# Substitutions in a minibinder against a Bacillus cereus glycosyltransferase

Target glycosyltransferase (possibly a single domain): KRWRLHQSLTYHHRGRYIAFLDSDDIWLPHKLKTQLLFMEEMNIAFSYASYSLIDENGNELNREVSAPKSVDYHYLVGNTIIGCLTVMIDREKIPYVEMPSIQPEDTALWLNLLHEGYEAKGIQQVLAKYRIVTNSVSRNKIRAAFRYWKLLREQERLNSVQIFYYFSKYAYHAYKKNKINVVGKTQL

Starting binder: MKKFLLEKANSFSSEKDREKYLEAVEQLDEAIAEARKRGIKVKPDDIPVFFRGKDGANFIAYAEE

A model of the two together, with the target as the first chain:
């Protein structure tokens, strides 16, 4: 079941654009419309957007991951800023899109696309909400960090100096996202 | 599109996953309608959604004529 559906993702003649959504996450109203128009008007092959955080129960945590206007390979390899739930890919411009087998799969895919020279462009509007588990933070973060270190070594084949440099940046940004990356105030 | 959606919806192990999938499809209809209103040439099957369920299932949802 899982692998048949995954193989369907590589069946690119059935759809031009790809968008991603985990069942725990929320697309805000008009997300697909907004993002499609952005990609068409700006001729963008690989787009993402800002997203906010909610807790296990769906309550707003008043935290935002703000999308930069663009991301290149070196930016992303040191900062996992692209939320999978916000990504759209135009397969007419990027004909081969296949989820890598290494974890985290989504970040591995983004790195492959950027390494091949495709540009990622961001919408600075919150278009989605990402659900987190607030009470189990440290153990899950350690596992995520280990997976990221492994990704840099095995897929990106970075040397020890590069890994230390980019992993340090990754750790700094992950710390910031967890503690202080809140976009201001309650808005009506 | 509805026939395809109903077939894929029945493959979910979770009612929550099924409801989320159908919500994404409503946005597909909205996006296609707006694109057409603006003169953007888009076919109903141009916007597949790669959905990951709580049970780890992955699939592509898209509009079909």
């Amino acid at each position: 079941k899982r692998w048949r559906l995954h193989q369907s993702l590589t069946y690119h003649h059935r759809g031009r654009y790809i968008a991603f959504l985990d069942s725990d996450d929320i697309w805000l109203p008009h997300k697909l419309k907004t993002q499609l128009l952005f990609m068409e008007e700006m001729n963008i092959a690989f787009s993402y957007a800002s997203y906010s955080l909610i807790d296990e129960n769906g309550n707003e945590l008043n935290r935002e991951v703000s999308a930069p206007k663009s991301v290149d390979y070196h930016y992303l390899v040191g900062n996992t800023i692209i939320g999978c739930l916000t990504v759209m890919i135009d397969r007419e411009k990027i004909p081969y899109v296949e989820m890598p087998s290494i974890q985290p799969e989504d970040t591995a895919l983004w790195l492959n696309l950027l390494h091949e020279g495709y540009e990622a462009k961001g919408i600075q509007q919150v278009l989605a909400k990402y659900r987190i588990v607030t009470n189990s933070v440290s153990r899950n973060k350690i596992r995520a960090a280990f997976r990221y270190w492994k990704l840099l070594r095995e897929q990106e084949r970075l040397n020890s100096v590069q890994i230390f440099y980019y992993f340090s940046k990754y750790a700094y940004h992950a710390y910031k996202k967890n503690k202080i990356n809140v976009v201001g105030k309650t808005q009506l | 599109m509805k026939k395809f959606l109903l077939e894929k919806a029945n493959s979910f192990s979770s009612e929550k996953d099924r409801e989320k999938y159908l919500e994404a499809v409503e946005q597909l209809d909205e996006a296609i309608a707006e694109a057409r209103k603006r003169g953007i040439k888009v076919k109903p099957d141009d916007i597949p959604v790669f959905f990951r369920g709580k049970d780890g299932a992955n699939f592509i949802a898209y509009a079909e004529e």

All structures and binding changes described here were computed by a model, not measured.

## F50E

F50, in the binder's first strand, packed against target L9 and F20 and formed backbone hydrogen bonds with target A19 and L21. Glutamate here was predicted to be neutral, so the starting design remained the current lead. E50 lay against target W3, L5 and F20 and kept the backbone bonds, which probably mattered more than the ring.

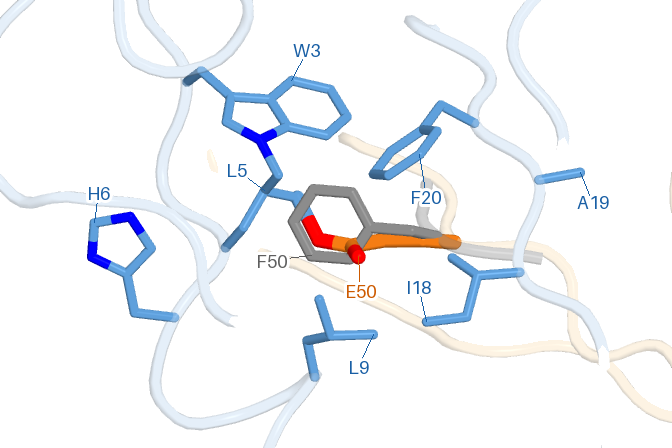
F50E near target L9, A19 and F20, with the old side chain gray, the new one orange and target residues blue. Each close-up shows one of several predicted models, with close polar atoms joined by dashes; the text goes by what most predictions agree on, which may be fewer bonds.

## F51W

The neighboring F51 rested on target L21 and S23. Tryptophan left the binder about as likely to bind, by the model. It touched the same residues, suggesting that a larger ring fit but added little.

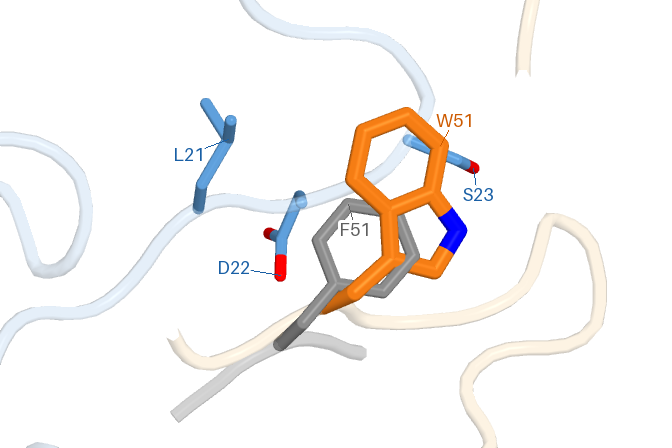
F51W beside target L21, D22 and S23.

## R38K, V49I, A57G, E64T

In the binder's second helix, R38 touched target L37 and formed a salt bridge with target E41. V49 contacted target W27, while A57 and E64 had no steady partners. No real change in binding was predicted. I49 stayed on target W27, T64 reached target R14, and K38 lost the salt bridge, which may therefore be dispensable.

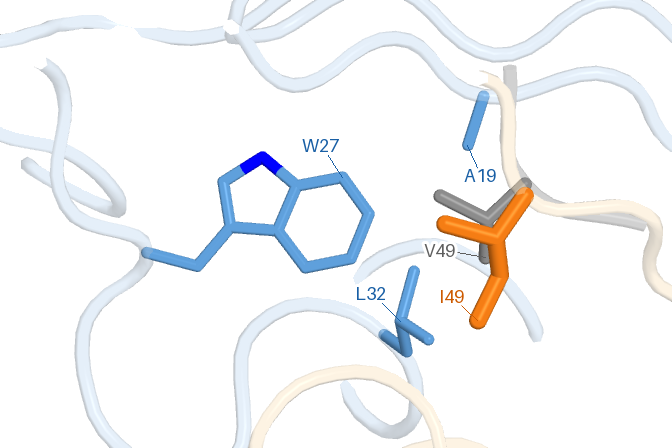
V49I near target A19, W27 and L32.

## A24G, R38K, D46E, I60P

Besides R38, this mutant altered A24, which faced target W27; D46, backbone-bonded to target R16 and Y17; and second-strand I60, which touched target S8 and L9. It was far less likely to bind, by the model, and yielded no reliable complex. R38K had been tolerated earlier, so suspicion fell on the others, particularly glycine loosening a helix and proline disrupting a strand.

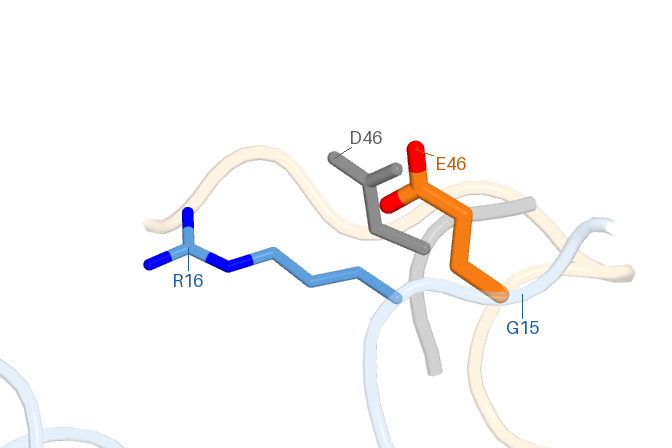
D46E beside target G15 and R16.

## G56A

G56, in the second strand, only grazed target R2. Alanine was predicted to be neutral. Its methyl group met target R4, apparently too small an addition to matter.

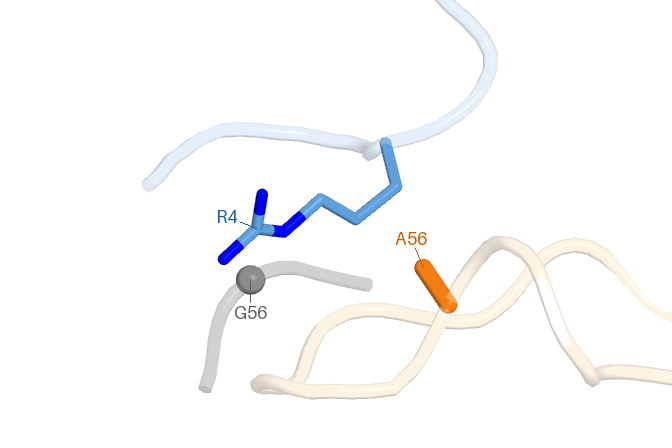
G56A near target R4, with the old binder overlaid on the new pose.

## A31L, E34K, F50Q, A57G

Helical A31 sat against target L32 and K33, and E34 against target K33 and L37; both changed along with F50 and the noncontacting A57. The combination was expected to hurt severely, and the model could not place the binder with confidence. Crowding at position 31 or repulsion between K34 and target K33 was plausible, but neither was tested alone.

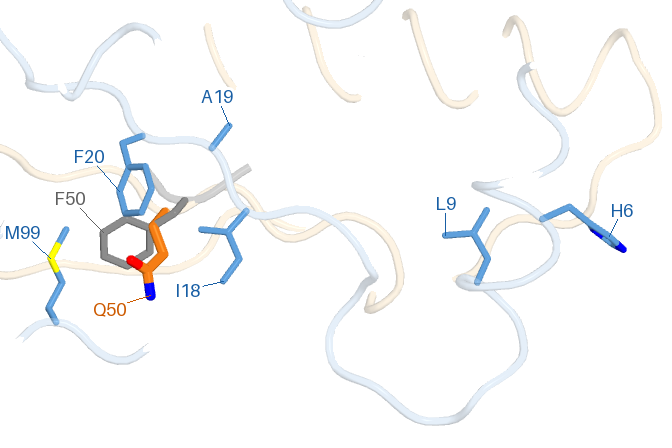
F50Q near target L9, I18 and F20.

## A31I, D46R, F50Y, F51T

These substitutions replaced the small helical A31, the backbone-bonded D46 and both rings that the first strand laid on the target. Together they were predicted to diminish binding. The pose shifted, and although I31 and Y50 found more hydrophobic partners, R46 lost the backbone bonds to target R16 and Y17. Binder K20 and E30 also lost polar contacts, so the extra packing may have cost a better alignment.

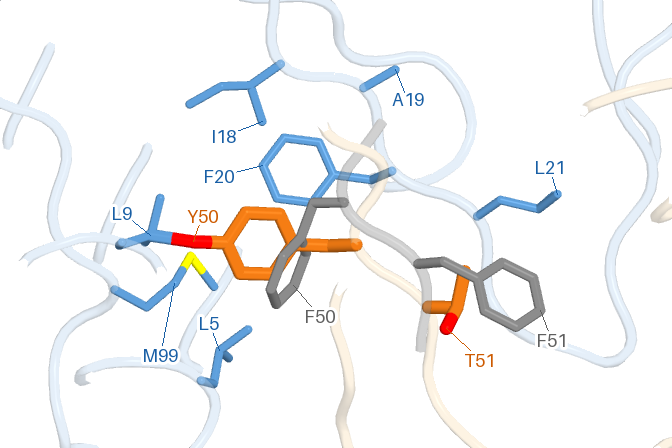
F50Y and F51T near target L5, L9, F20 and L21.

## K20I, Q27L, E30H, N58M

On the second helix, K20 hydrogen-bonded to the backbone of target D25, Q27 to that of target L28, K31 and L32, and E30 engaged target H30 and K33. Second-strand N58 brushed target R2 and L5. The mutant was predicted to be strongly deleterious, with no dependable pose. Isoleucine and leucine side chains cannot form hydrogen bonds, a likely part of the loss.

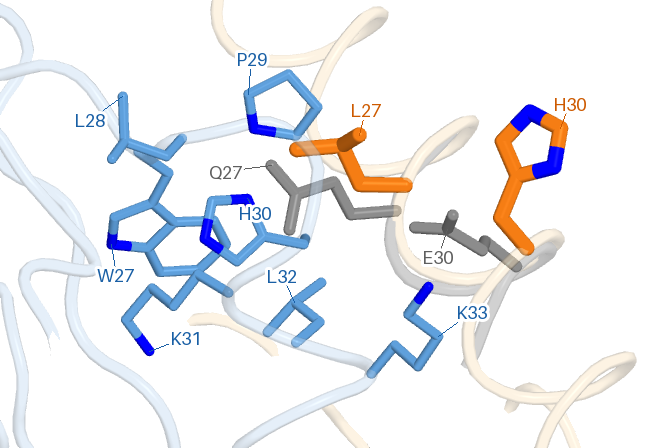
Q27L and E30H along target W27 through K33.

## S13A, A35G, R38M, N58S

S13 had no lasting target contact, A35 skimmed target L36, R38 paired with target E41, and N58 was peripheral. This set was expected to hurt. M38 retained target L37 but not the salt bridge. Since lysine had lost that bridge harmlessly, helix loosening by G35 was another candidate; nearby, binder A31 lost contact with target K33.

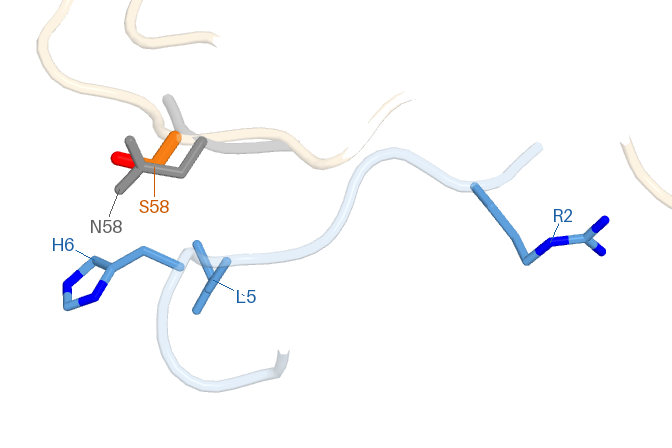
N58S near target R2, L5 and H6.

## I60Y

I60 lay against target S8 and L9. With tyrosine, predicted binding was essentially unchanged. Y60 hydrogen-bonded to the backbone of target S8 but left L9, perhaps an even trade.

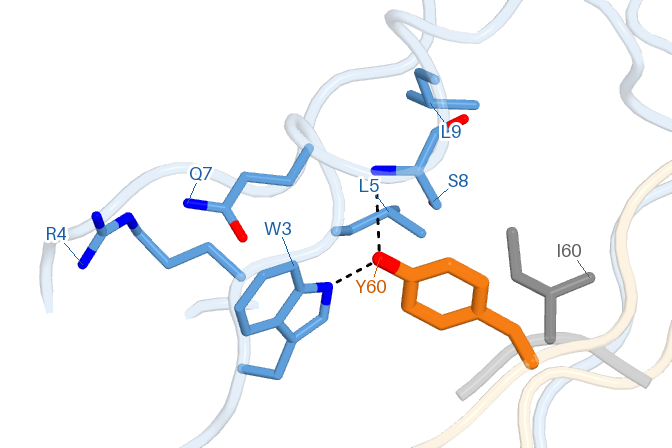
I60Y near target Q7, S8 and L9.

## D17T, E34R, A35M, Y62F

D17 hydrogen-bonded to target S23, E34 and A35 faced target K33 and L36 respectively, and Y62 touched target R14. By the model, the mutant was much less likely to bind, and its placement was uncertain. The D17 bond had vanished in neutral mutants too. A positive residue at 34 had now appeared in two large losses, hinting at repulsion from target K33, though other substitutions always accompanied it.

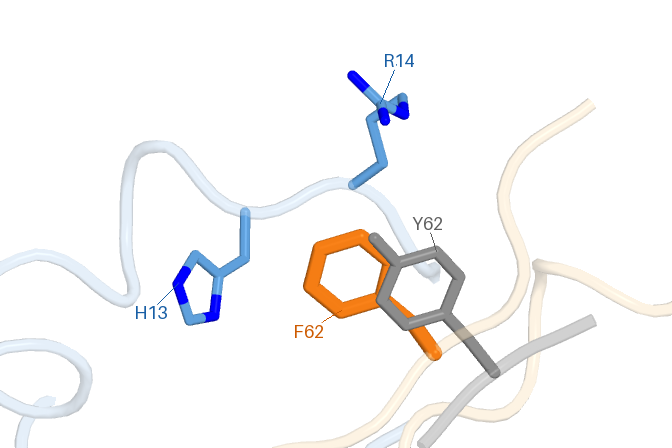
Y62F beside target H13 and R14.

## N58T

N58 made only glancing contact with target R2 and L5. Threonine was predicted to boost binding, and this mutant became the current lead. T58 had no steady partner, so its contacts did not explain the gain. Threonine favors strands and may have steadied the binder; elsewhere, binder K16 paired with target D24 and binder V49 reached target A19.

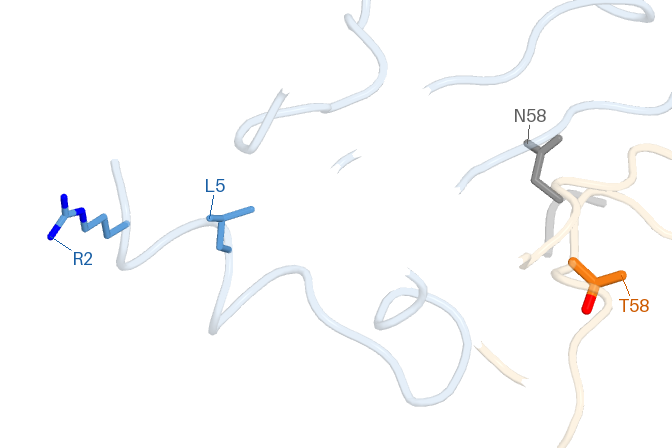
N58T near target R2 and L5.

## E30A

E30 formed a hydrogen bond with target H30 and a salt bridge with target K33. Shortening it to alanine was predicted to be deleterious. A30 reached neither residue, suggesting that this basic patch rewards an acidic partner.

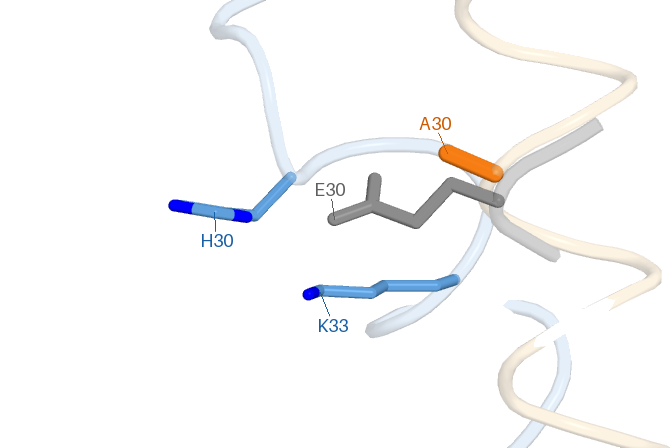
E30A opposite target H30 and K33.

## K20E

K20 lay along target L21 and S23 and donated a hydrogen bond to the backbone of target D25. Reversing its charge was predicted to diminish binding sharply, leaving no credible pose. Glutamate cannot donate that bond and was probably repelled by the acidic stretch of target D22, D24 and D25.

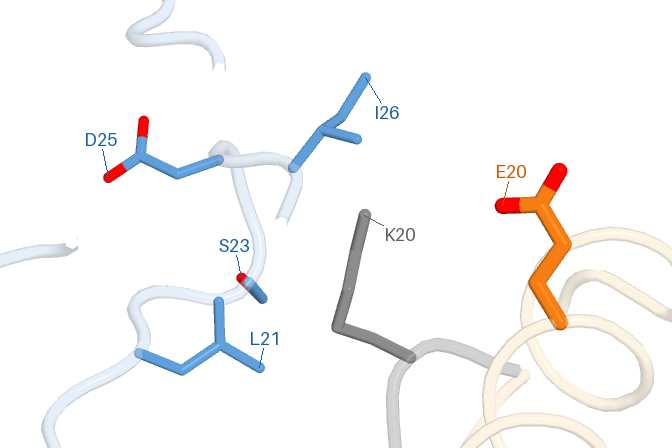
K20E near target L21, S23 and D25, with the mutant overlaid on the earlier pose.

## F4Q, E30M, I40V, F59A

F4, in the first helix, had no steady target contact. E30 held target H30 and K33, I40 touched target E40, and F59 touched target I18. The substitutions were expected to hurt badly. The binder shifted, M30 and A59 lost their partners, and binder Q27 and L28 stopped packing on target L32. Losing the acid at 30 probably contributed, and removing two phenylalanines may have weakened the binder's core.

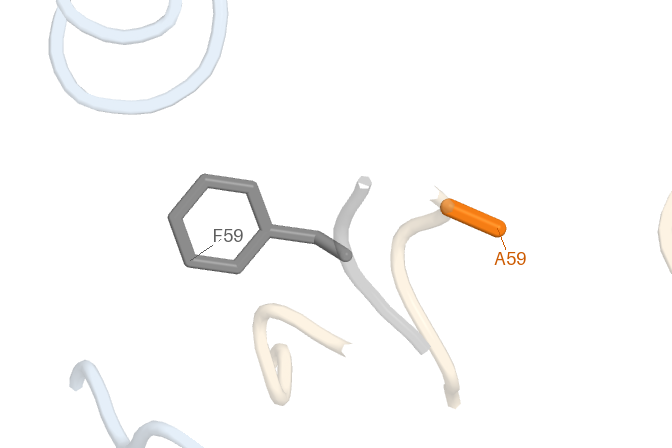
F59A, with the old binder overlaid on the new pose and no target residue close enough to draw.

## V42L, I47L, P48V, G53A

V42, in a loop, had no steady partner. In the first strand, I47 touched target Y17, P48 touched target G15 and Y17 and was backbone-bonded to target A19, and G53 grazed target S23. This mutant was more likely to bind, by the model, and became the current lead.

In a shifted pose, L42 packed on target Y17 and L36, L47 reached target M88, and binder D45 formed a salt bridge with target R14. V48 added a backbone bond to target Y17, plausibly because valine has the amide hydrogen that proline lacks. No substitution was isolated, so the credit remained shared.

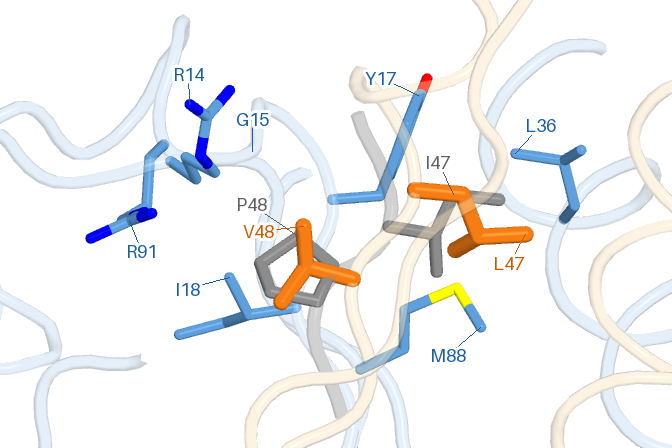
P48V and I47L near target R14, Y17, I18 and M88.

## F50E in the V48 background

In the current lead, F50 packed on target L9, I18 and F20. Glutamate was again predicted to be neutral. The pose moved, but E50 kept target F20 and the backbone bonds to target A19 and L21, which apparently sufficed.

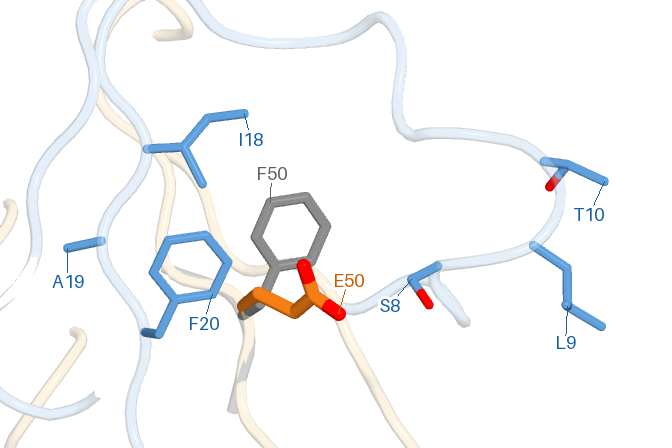
F50E near target L9, I18 and F20.

## K2S, A33S, F50E, E64P

Here F50, still on its hydrophobic patch, changed alongside K2, A33 and E64, none of which steadily touched the target. The set was expected to help and became the current lead. E50 packed on target W3 and R4 and hydrogen-bonded to the R4 backbone, while binder R52 also reached target W3. The other new residues made no lasting contacts. Because F50E alone was neutral, the gain seemed to need at least one of them, perhaps indirectly.

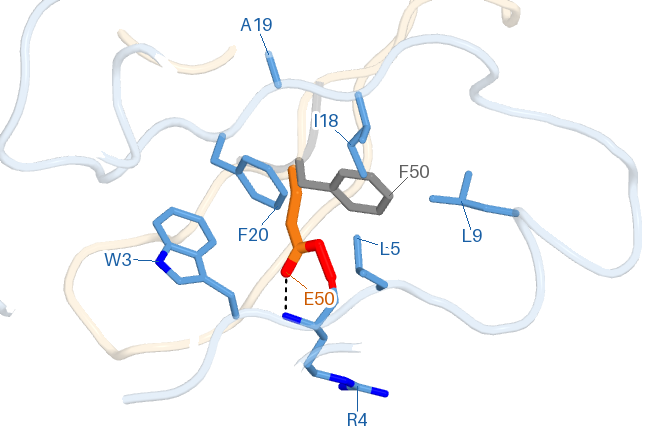
F50E near target W3, R4 and F20.

## What the predictions favor

The last mutant was the best overall, far more likely to bind than the start, by the model. It carried N58T, then V42L, I47L, P48V and G53A, then K2S, A33S, F50E and E64P.

Final binder: MSKFLLEKANSFSSEKDREKYLEAVEQLDEAISEARKRGIKLKPDDLVVEFRAKDGATFIAYAPE

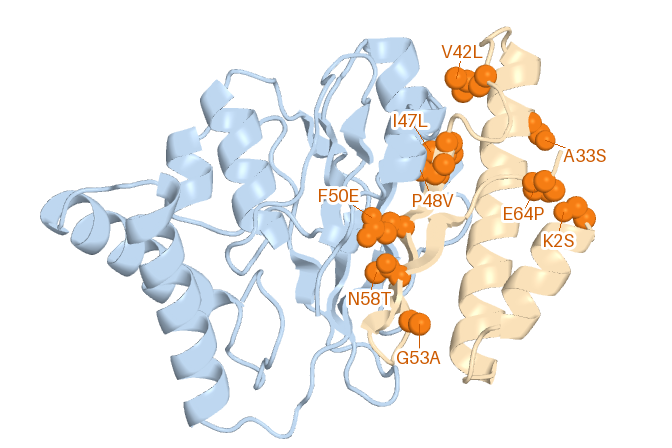
The final complex, with the target pale blue, the binder pale orange and the changed side chains as orange spheres.

The predictions favored a binder strand, spanning roughly positions 46 to 52, backbone-bonded to the target from R16 to S23. Hydrophobic side chains suited binder positions 42 and 47 to 49, and valine at 48 extended the pairing. Position 50 accepted phenylalanine or glutamate, 51 accepted either large ring, and threonine was preferred at 58.

Charge matching carried much of the rest. Single substitutions supported lysine at binder position 20, by the target's acidic loop, and glutamate at 30, by target H30 and K33. The final model also used binder Q27 to bond the target backbone, and paired binder D45, R52 and K54 with target R14, D22 and D24 respectively.

The clearest things to avoid were an acid at binder position 20 and loss of the acid at 30. Bulk at 31, positive charge at 34, glycine in the second helix and proline at 60 also looked unfavorable, but only in combined mutants.